The binder in this study covers a small patch on a winged helix-turn-helix transcriptional regulator from Bacteroides, where a loop runs into the start of a helix. The loop offers glycine, lysine and serine, and the helix continues with valine, proline, threonine, another lysine and an arginine.

Target sequence: MFTVIFKRGISIKNDTVNDTVNSKEQEVLNIIKQYPGLNSSKIAGLIGKSVPTAKRYLNSLVKLGLIEFRGAQKTGGYYLV

The starting design is a helical minibinder of 66 residues: SNYRRRIRKMYEKDFIEDLEEIGGSEEEAFQLIREHASHLAEQLGESEEEMYRMFKRMFYYMYLNQ

In silico complex, binder last:
Amino acid sequence: MFTVIFKRGISIKNDTVNDTVNSKEQEVLNIIKQYPGLNSSKIAGLIGKSVPTAKRYLNSLVKLGLIEFRGAQKTGGYYLV
Amino acid sequence: SNYRRRIRKMYEKDFIEDLEEIGGSEEEAFQLIREHASHLAEQLGESEEEMYRMFKRMFYYMYLNQ
Repeated sequence: MFTVIFKRGISIKNDTVNDTVNSKEQEVLNIIKQYPGLNSSKIAGLIGKSVPTAKRYLNSLVKLGLIEFRGAQKTGGYYLV
Repeated sequence: SNYRRRIRKMYEKDFIEDLEEIGGSEEEAFQLIREHASHLAEQLGESEEEMYRMFKRMFYYMYLNQ
């Protein structure tokens, strides 16, 4: 049997960032703020993670409404919303 | 070489962490297996089938040792 690990970002404020995001996701946000338009492979390299793991962080941030992907797959990248 | 070993170890570590975060859905676990296998195989020029078998073994090892 698998123990379910609760992940919690449980504070809802009009401002968005540090109350709903873990430290790894905050690192990704900071990178996107500094370097808008990077794709998932570049972000993975900058945070020292596998591409699928970086995509999981990115998808979490998209789901929270903090970033979005813009453009075509090959030329596009992530931006703050 | 050291590059290939370092990348493989990074993928292995990250795969385990991702499995722990998804909370136990078998469907999600196999999605992770496929994604890690595909990207690692592409990055290292390795067989995707071989990488798939490696991550699948890691997944079952985790379940059997819980």

Every structure and binding outcome described here is a computational prediction, and none comes from an experiment.

At the start, the binder's first helix lays M10, Y11, K13, D14, E17, D18 and E21 along the target from G48 to R56. Its second helix gathers E35, H36 and H39 around target P52. Each design is made from the parent sequence, meaning the best one so far, and its mutations are carried forward only if it ranks better than that parent.

## Design 1: position 11

Problem: What happens with Y to F at position 11, in the binder's first helix?

Solution: The design ranks worse. Y11 rests against target S50 and P52, whereas the F11 variant cannot be placed on the target with confidence. Phenylalanine keeps the ring and lacks only the hydroxyl, which suggests that the polar tip of tyrosine matters here.

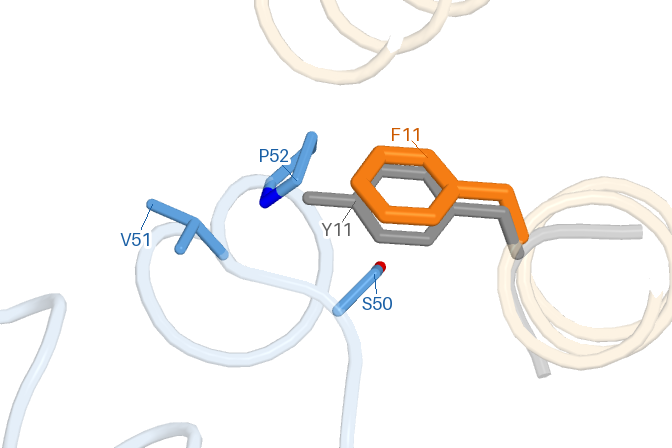
Y to F at position 11, with the old side chain in gray, the new one in orange, and target S50, V51 and P52 in blue. Throughout, dashed lines are the polar contacts of just the one model drawn; some don't hold up in repeat predictions, and the text doesn't count them.

## Design 2: positions 13, 20 and 23

Problem: How does the binder fare with K to D at position 13, E to F at position 20 and G to L at position 23?

Solution: Predicted binding is greatly reduced, and no reliable complex emerges. In the first helix, K13 sits near the like charge of target K49, so an acid might seem a good match. Neither E20 nor the loop residue G23 has a lasting target contact. Losing a flexible glycine could strain the loop, but the three effects cannot be separated.

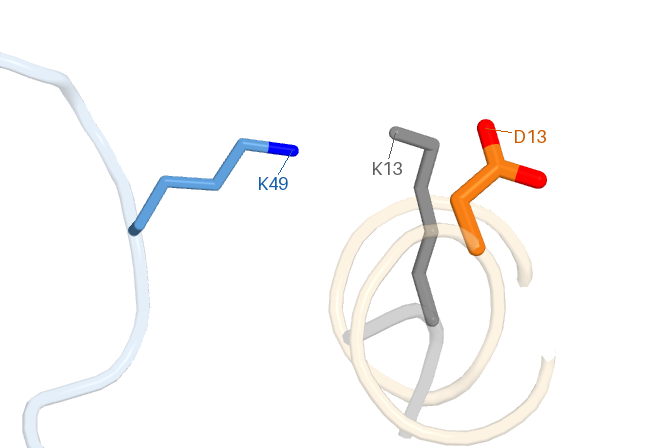
K to D at position 13 near target K49, with the variant laid onto the parent's pose.

## Design 3: positions 33 and 39

Problem: What comes of I to A at position 33 and H to S at position 39, both in the second helix?

Solution: This is a better predicted binder, and it becomes the parent sequence. H39 lies against target V51 and P52, while the smaller serine meets only P52. Position 33 stays out of steady contact. Elsewhere, binder H36 gains a hydrogen bond to target S50, and binder E21 a salt bridge to target K24. Smaller side chains may let the helices settle differently, though neither mutation is tested alone.

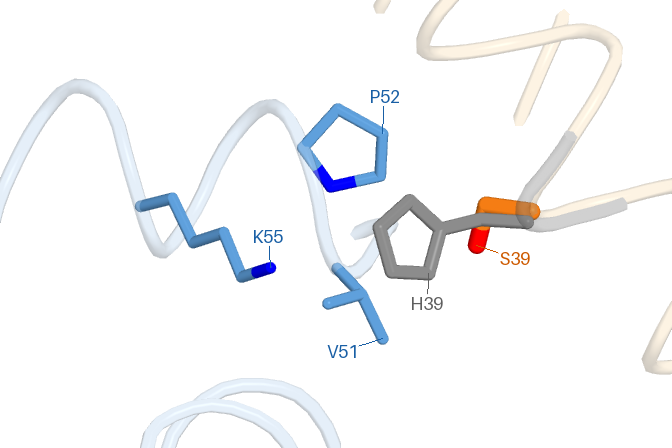
H to S at position 39, beside target V51, P52 and K55.

## Design 4: position 17

Problem: What is the effect of E to W at position 17, in the first helix?

Solution: The mutation is computed to be unfavorable. E17 forms salt bridges with target K24 and K49, while tryptophan only grazes target Y57. Binder E21 also loses its bridge to K24. A large neutral ring seems a poor exchange for an acid among lysines.

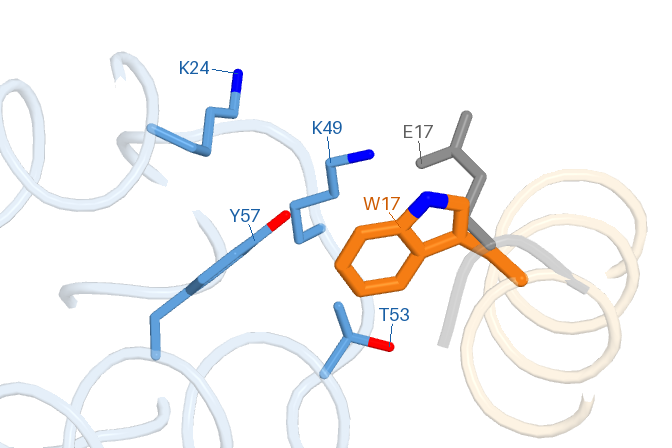
E to W at position 17, with target K24, K49, T53 and Y57.

## Design 5: position 36

Problem: How does H to F at position 36, in the second helix, compare with the parent sequence?

Solution: It is superior by the score and is carried forward. H36 hydrogen bonds to target S50 and T53 and leans on P52, and phenylalanine keeps only the proline contact. Target S50 now meets binder M10 and gains a hydrogen bond with binder D14, although D14 and D18 give up some packing. A nonpolar ring plausibly suits the proline while leaving the serine to the aspartate.

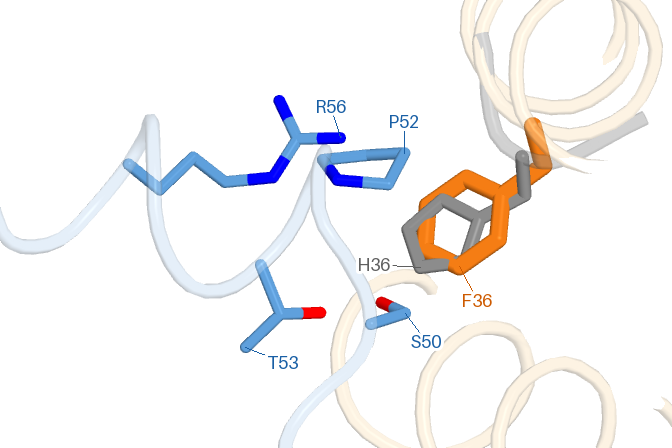
H to F at position 36, among target S50, P52, T53 and R56.

## Design 6: position 11

Problem: What does Y to W at position 11 do?

Solution: The design ranks far worse. In this parent sequence, Y11 both contacts target S50 and P52 and hydrogen bonds to the backbone of V51. Tryptophan lies against the same stretch without making that bond. Binder M10 also loses target S50, while binder D18 regains packing against target R56. As with phenylalanine, the missing hydroxyl is a likely cause.

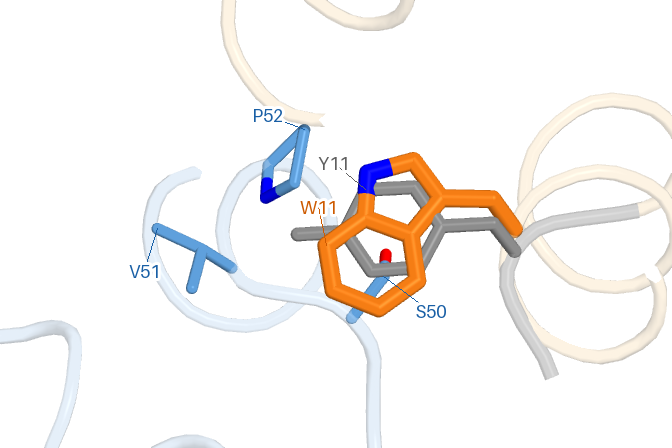
Y to W at position 11, next to target S50, V51 and P52.

## Design 7: positions 59 and 63

Problem: What follows from F to Y at position 59 and Y to K at position 63, in the third helix?

Solution: Predicted binding is improved, and both mutations join the parent sequence. Neither position holds a stable contact with the target before or after, so the contacts do not explain the gain. The more polar side chains might suit the binder's own fold or surface.

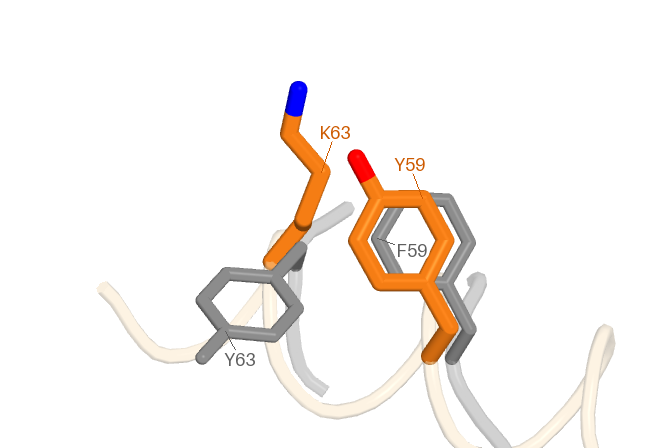
F to Y at position 59 and Y to K at position 63, with no target residue near enough to draw.

## Design 8: position 43

Problem: Where does Q to M at position 43, in the second helix, leave the design?

Solution: Predicted binding is essentially unchanged, so the parent sequence keeps glutamine. Both side chains only brush target V51, probably too lightly for their difference in polarity to count.

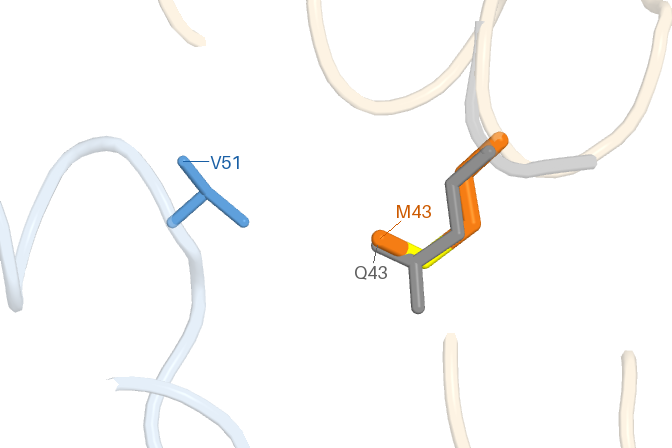
Q to M at position 43, near target V51.

## Design 9: positions 11 and 14

Problem: How does the binder respond to Y to F at position 11 together with D to S at position 14?

Solution: It is a far poorer predicted binder, with no dependable placement on the target. In the first helix, D14 forms a salt bridge with target K49 and hydrogen bonds to S50 and T53. Serine is shorter and uncharged, and F11 cannot make tyrosine's bond to the target backbone. F11 is already unfavorable in an earlier parent, so both mutations may contribute.

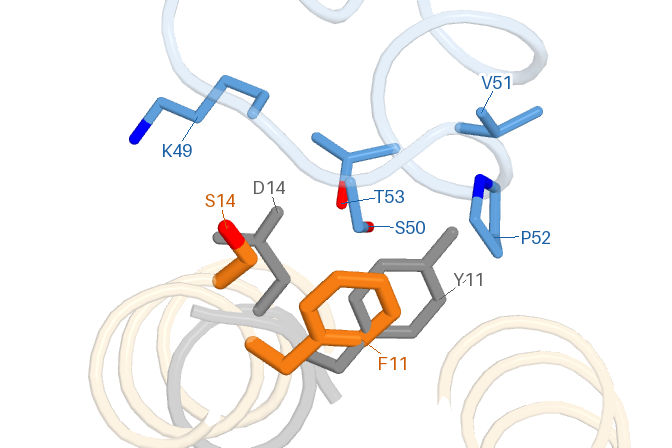
D to S at position 14 and Y to F at position 11, along target K49 through T53.

## Design 10: positions 35 and 39

Problem: What is the result of E to F at position 35 and S to Y at position 39?

Solution: The pair is inferior by the score. E35 skims target P52, and S39 rests against it. Both new rings reach target P52 and K55, and Y39 adds V51, but binder Y11 loses its hydrogen bond to the V51 backbone. Extra bulk on the second helix may buy packing at the expense of a more valuable polar contact.

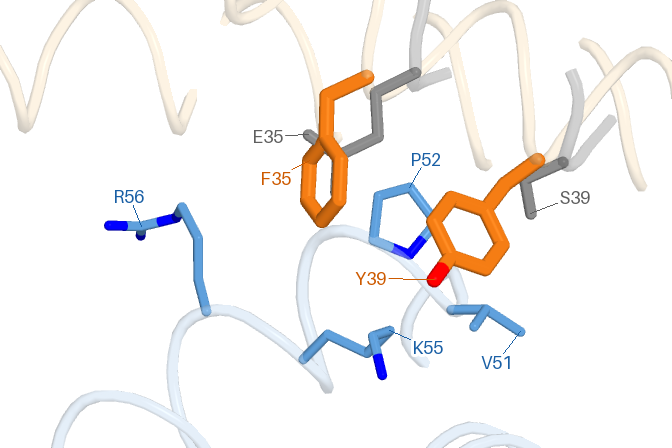
S to Y at position 39 and E to F at position 35, with target V51, P52, K55 and R56.

## Design 11: position 14

Problem: What happens with D to H at position 14?

Solution: The mutation is computed to be strongly unfavorable, and the bound arrangement becomes uncertain. Aspartate pairs with target K49 and accepts hydrogen bonds from T53 and from both the backbone and side chain of S50. A bulkier, mostly neutral histidine is unlikely to do the same jobs.

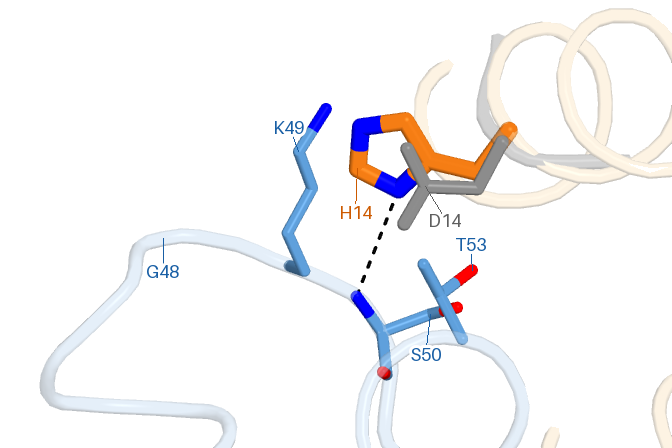
D to H at position 14, beside target G48, K49, S50 and T53.

## Design 12: position 14

Problem: How does D to E at position 14 fare?

Solution: It ranks far worse. Glutamate keeps the charge and the hydrogen bonds to target S50 and T53, but it lies against K49 without a salt bridge. Binder Y11 also loses its bond to the backbone of target V51. One extra methylene appears enough to disturb the geometry, so length seems to matter along with charge.

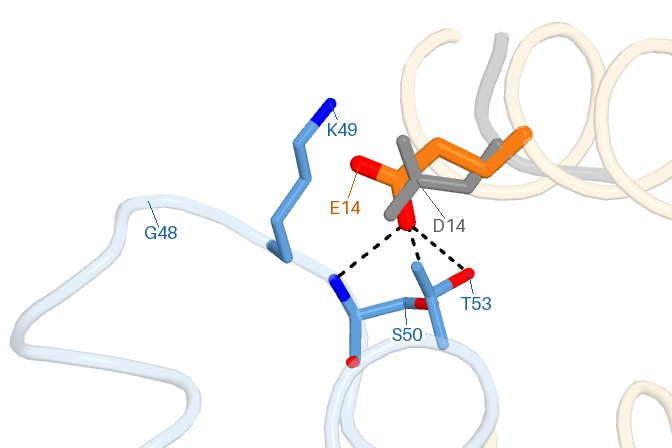
D to E at position 14, with target G48, K49, S50 and T53.

## Design 13: positions 21, 43 and 47

Problem: What comes of E to V at position 21, Q to M at position 43 and S to D at position 47?

Solution: The design ranks better, and all three mutations enter the parent sequence. By this stage E21, in the first helix, has no persistent target contact, whereas valine settles against target R56, whose long side chain offers nonpolar surface. Position 43 still only brushes target V51, and position 47, in a loop, makes no steady contact. Valine is the most visible explanation, but it is not isolated.

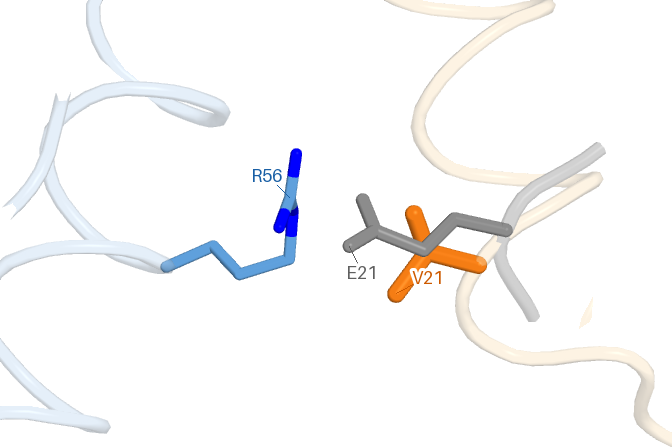
E to V at position 21, next to target R56.

## Design 14: positions 21 and 35

Problem: What is the effect of V to D at position 21 with E to I at position 35?

Solution: Predicted binding is reduced. D21 replaces valine's packing against target R56 with a salt bridge, while I35 contacts target P52 as E35 does. An exposed ion pair may be worth less than the packing it replaces, though the isoleucine could also be responsible.

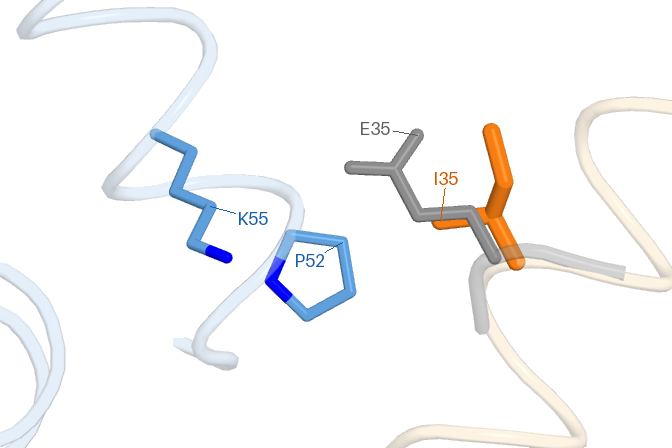
E to I at position 35, near target P52 and K55.

## Design 15: positions 10, 11 and 43

Problem: How do M to K at position 10, Y to E at position 11 and M to Q at position 43 work together?

Solution: The combination is far inferior by the score and yields no trustworthy pose. M10 lies against target K49, where a lysine would bring like charges together. E11 removes the ring that covers target S50 and P52, along with the hydroxyl that bonds to V51. These are likelier causes than position 43, where the two residues rank about equally in design 8.

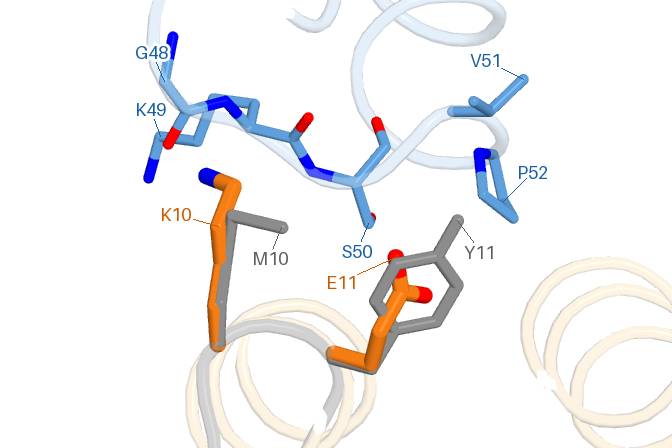
Y to E at position 11 and M to K at position 10 by target G48 through P52, with the variant laid onto the parent's pose.

## Design 16: positions 21 and 36

Problem: What do V to E at position 21 and F to H at position 36, both returns to starting residues, do?

Solution: They make a poorer predicted binder. E21 keeps contact with target R56 and adds salt bridges to it and K24. H36 stays on target P52 and hydrogen bonds to S50. Binder D14, however, loses its bonds to the side chains of target S50 and T53 while gaining packing on K49. Together with design 5, this suggests that histidine competes with D14 for partners.

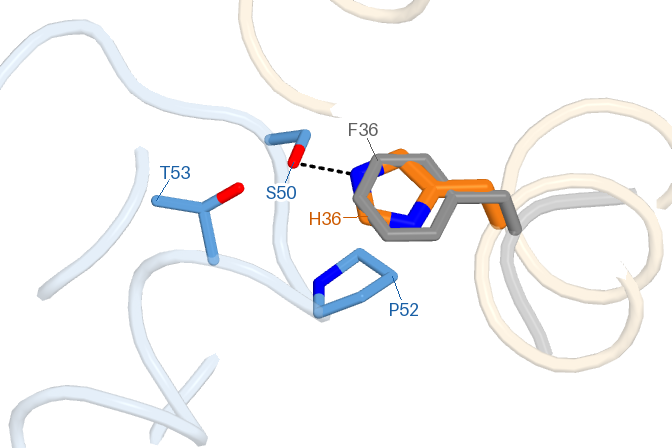
F to H at position 36, beside target S50, P52 and T53.

## Design 17: positions 17 and 18

Problem: What follows from E to D at position 17 and D to N at position 18?

Solution: The pair is computed to be unfavorable. The shorter D17 loses the salt bridge to target K49. N18 hydrogen bonds to target T53 and R56 but lacks aspartate's packing and salt bridge. R56 pairs with binder E35 instead and loses contact with binder V21. Reach at position 17 and charge at position 18 may both matter.

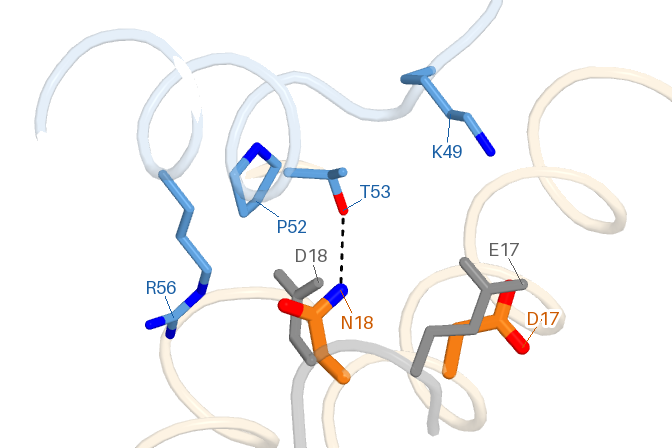
D to N at position 18 and E to D at position 17, with target K49, P52, T53 and R56.

## Design 18: positions 11 and 21

Problem: How does the binder fare with Y to L at position 11 and V to K at position 21?

Solution: Predicted binding is sharply reduced, and the binder has no well-defined position on the target. Leucine cannot supply tyrosine's hydrogen bond to the backbone of target V51, and lysine puts a positive charge where valine meets target R56. Either could account for the drop.

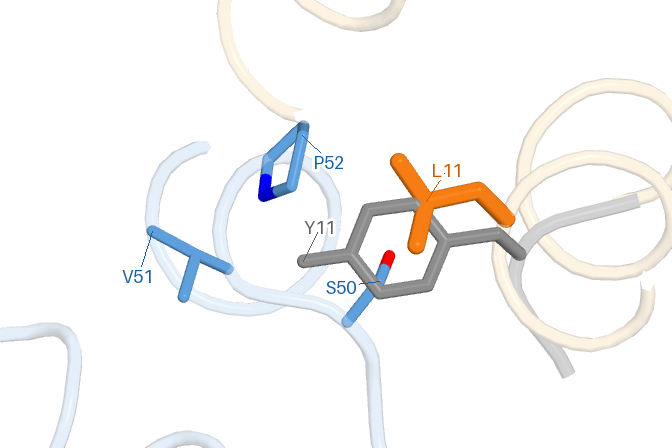
Y to L at position 11, near target S50, V51 and P52.

## What this target wants

The best design overall is design 13: SNYRRRIRKMYEKDFIEDLEVIGGSEEEAFQLAREFASSLAEMLGEDEEEMYRMFKRMYYYMKLNQ

It ranks far better than the start, and its interface is predicted with confidence. Its new residues are V21, A33, F36, S39, M43, D47, Y59 and K63.

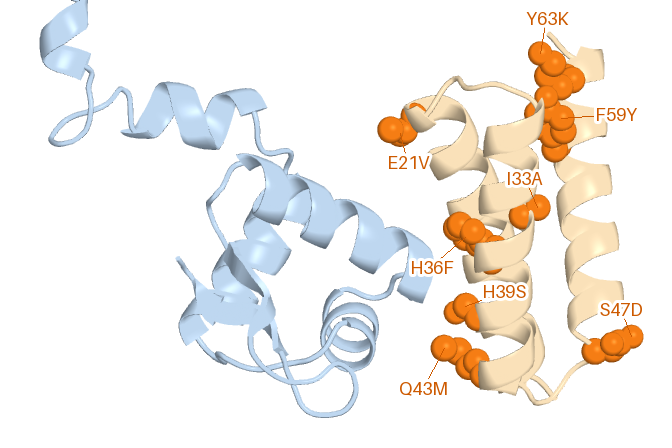
The whole final complex, with the target in pale blue, the binder in pale orange and the side chains that differ from the start as orange spheres.

The predictions favor an interface built on binder Y11 and D14. Tyrosine lays a ring against target S50 and P52 and bonds to the backbone of V51, while the short acid ties together target K49, S50 and T53. Every design that replaces either residue ranks worse, even with a close relative such as phenylalanine or glutamate.

Around that pair, the predictions favor acids that reach the target's positive charges, with binder E17 facing K49 and binder D18 facing R56. A nonpolar ring at binder position 36 is preferred against target P52. Valine at position 21 and a small serine at position 39 also belong to the best design, although the evidence for them, as for E17's length and D18's charge, comes from combined mutations.

The predictions argue against tryptophan at position 17, paired bulky rings at positions 35 and 39 and, more tentatively, lysines facing target K49 or R56. Added packing or extra salt bridges bring no computed benefit in the designs where Y11 or D14 loses hydrogen bonds in exchange.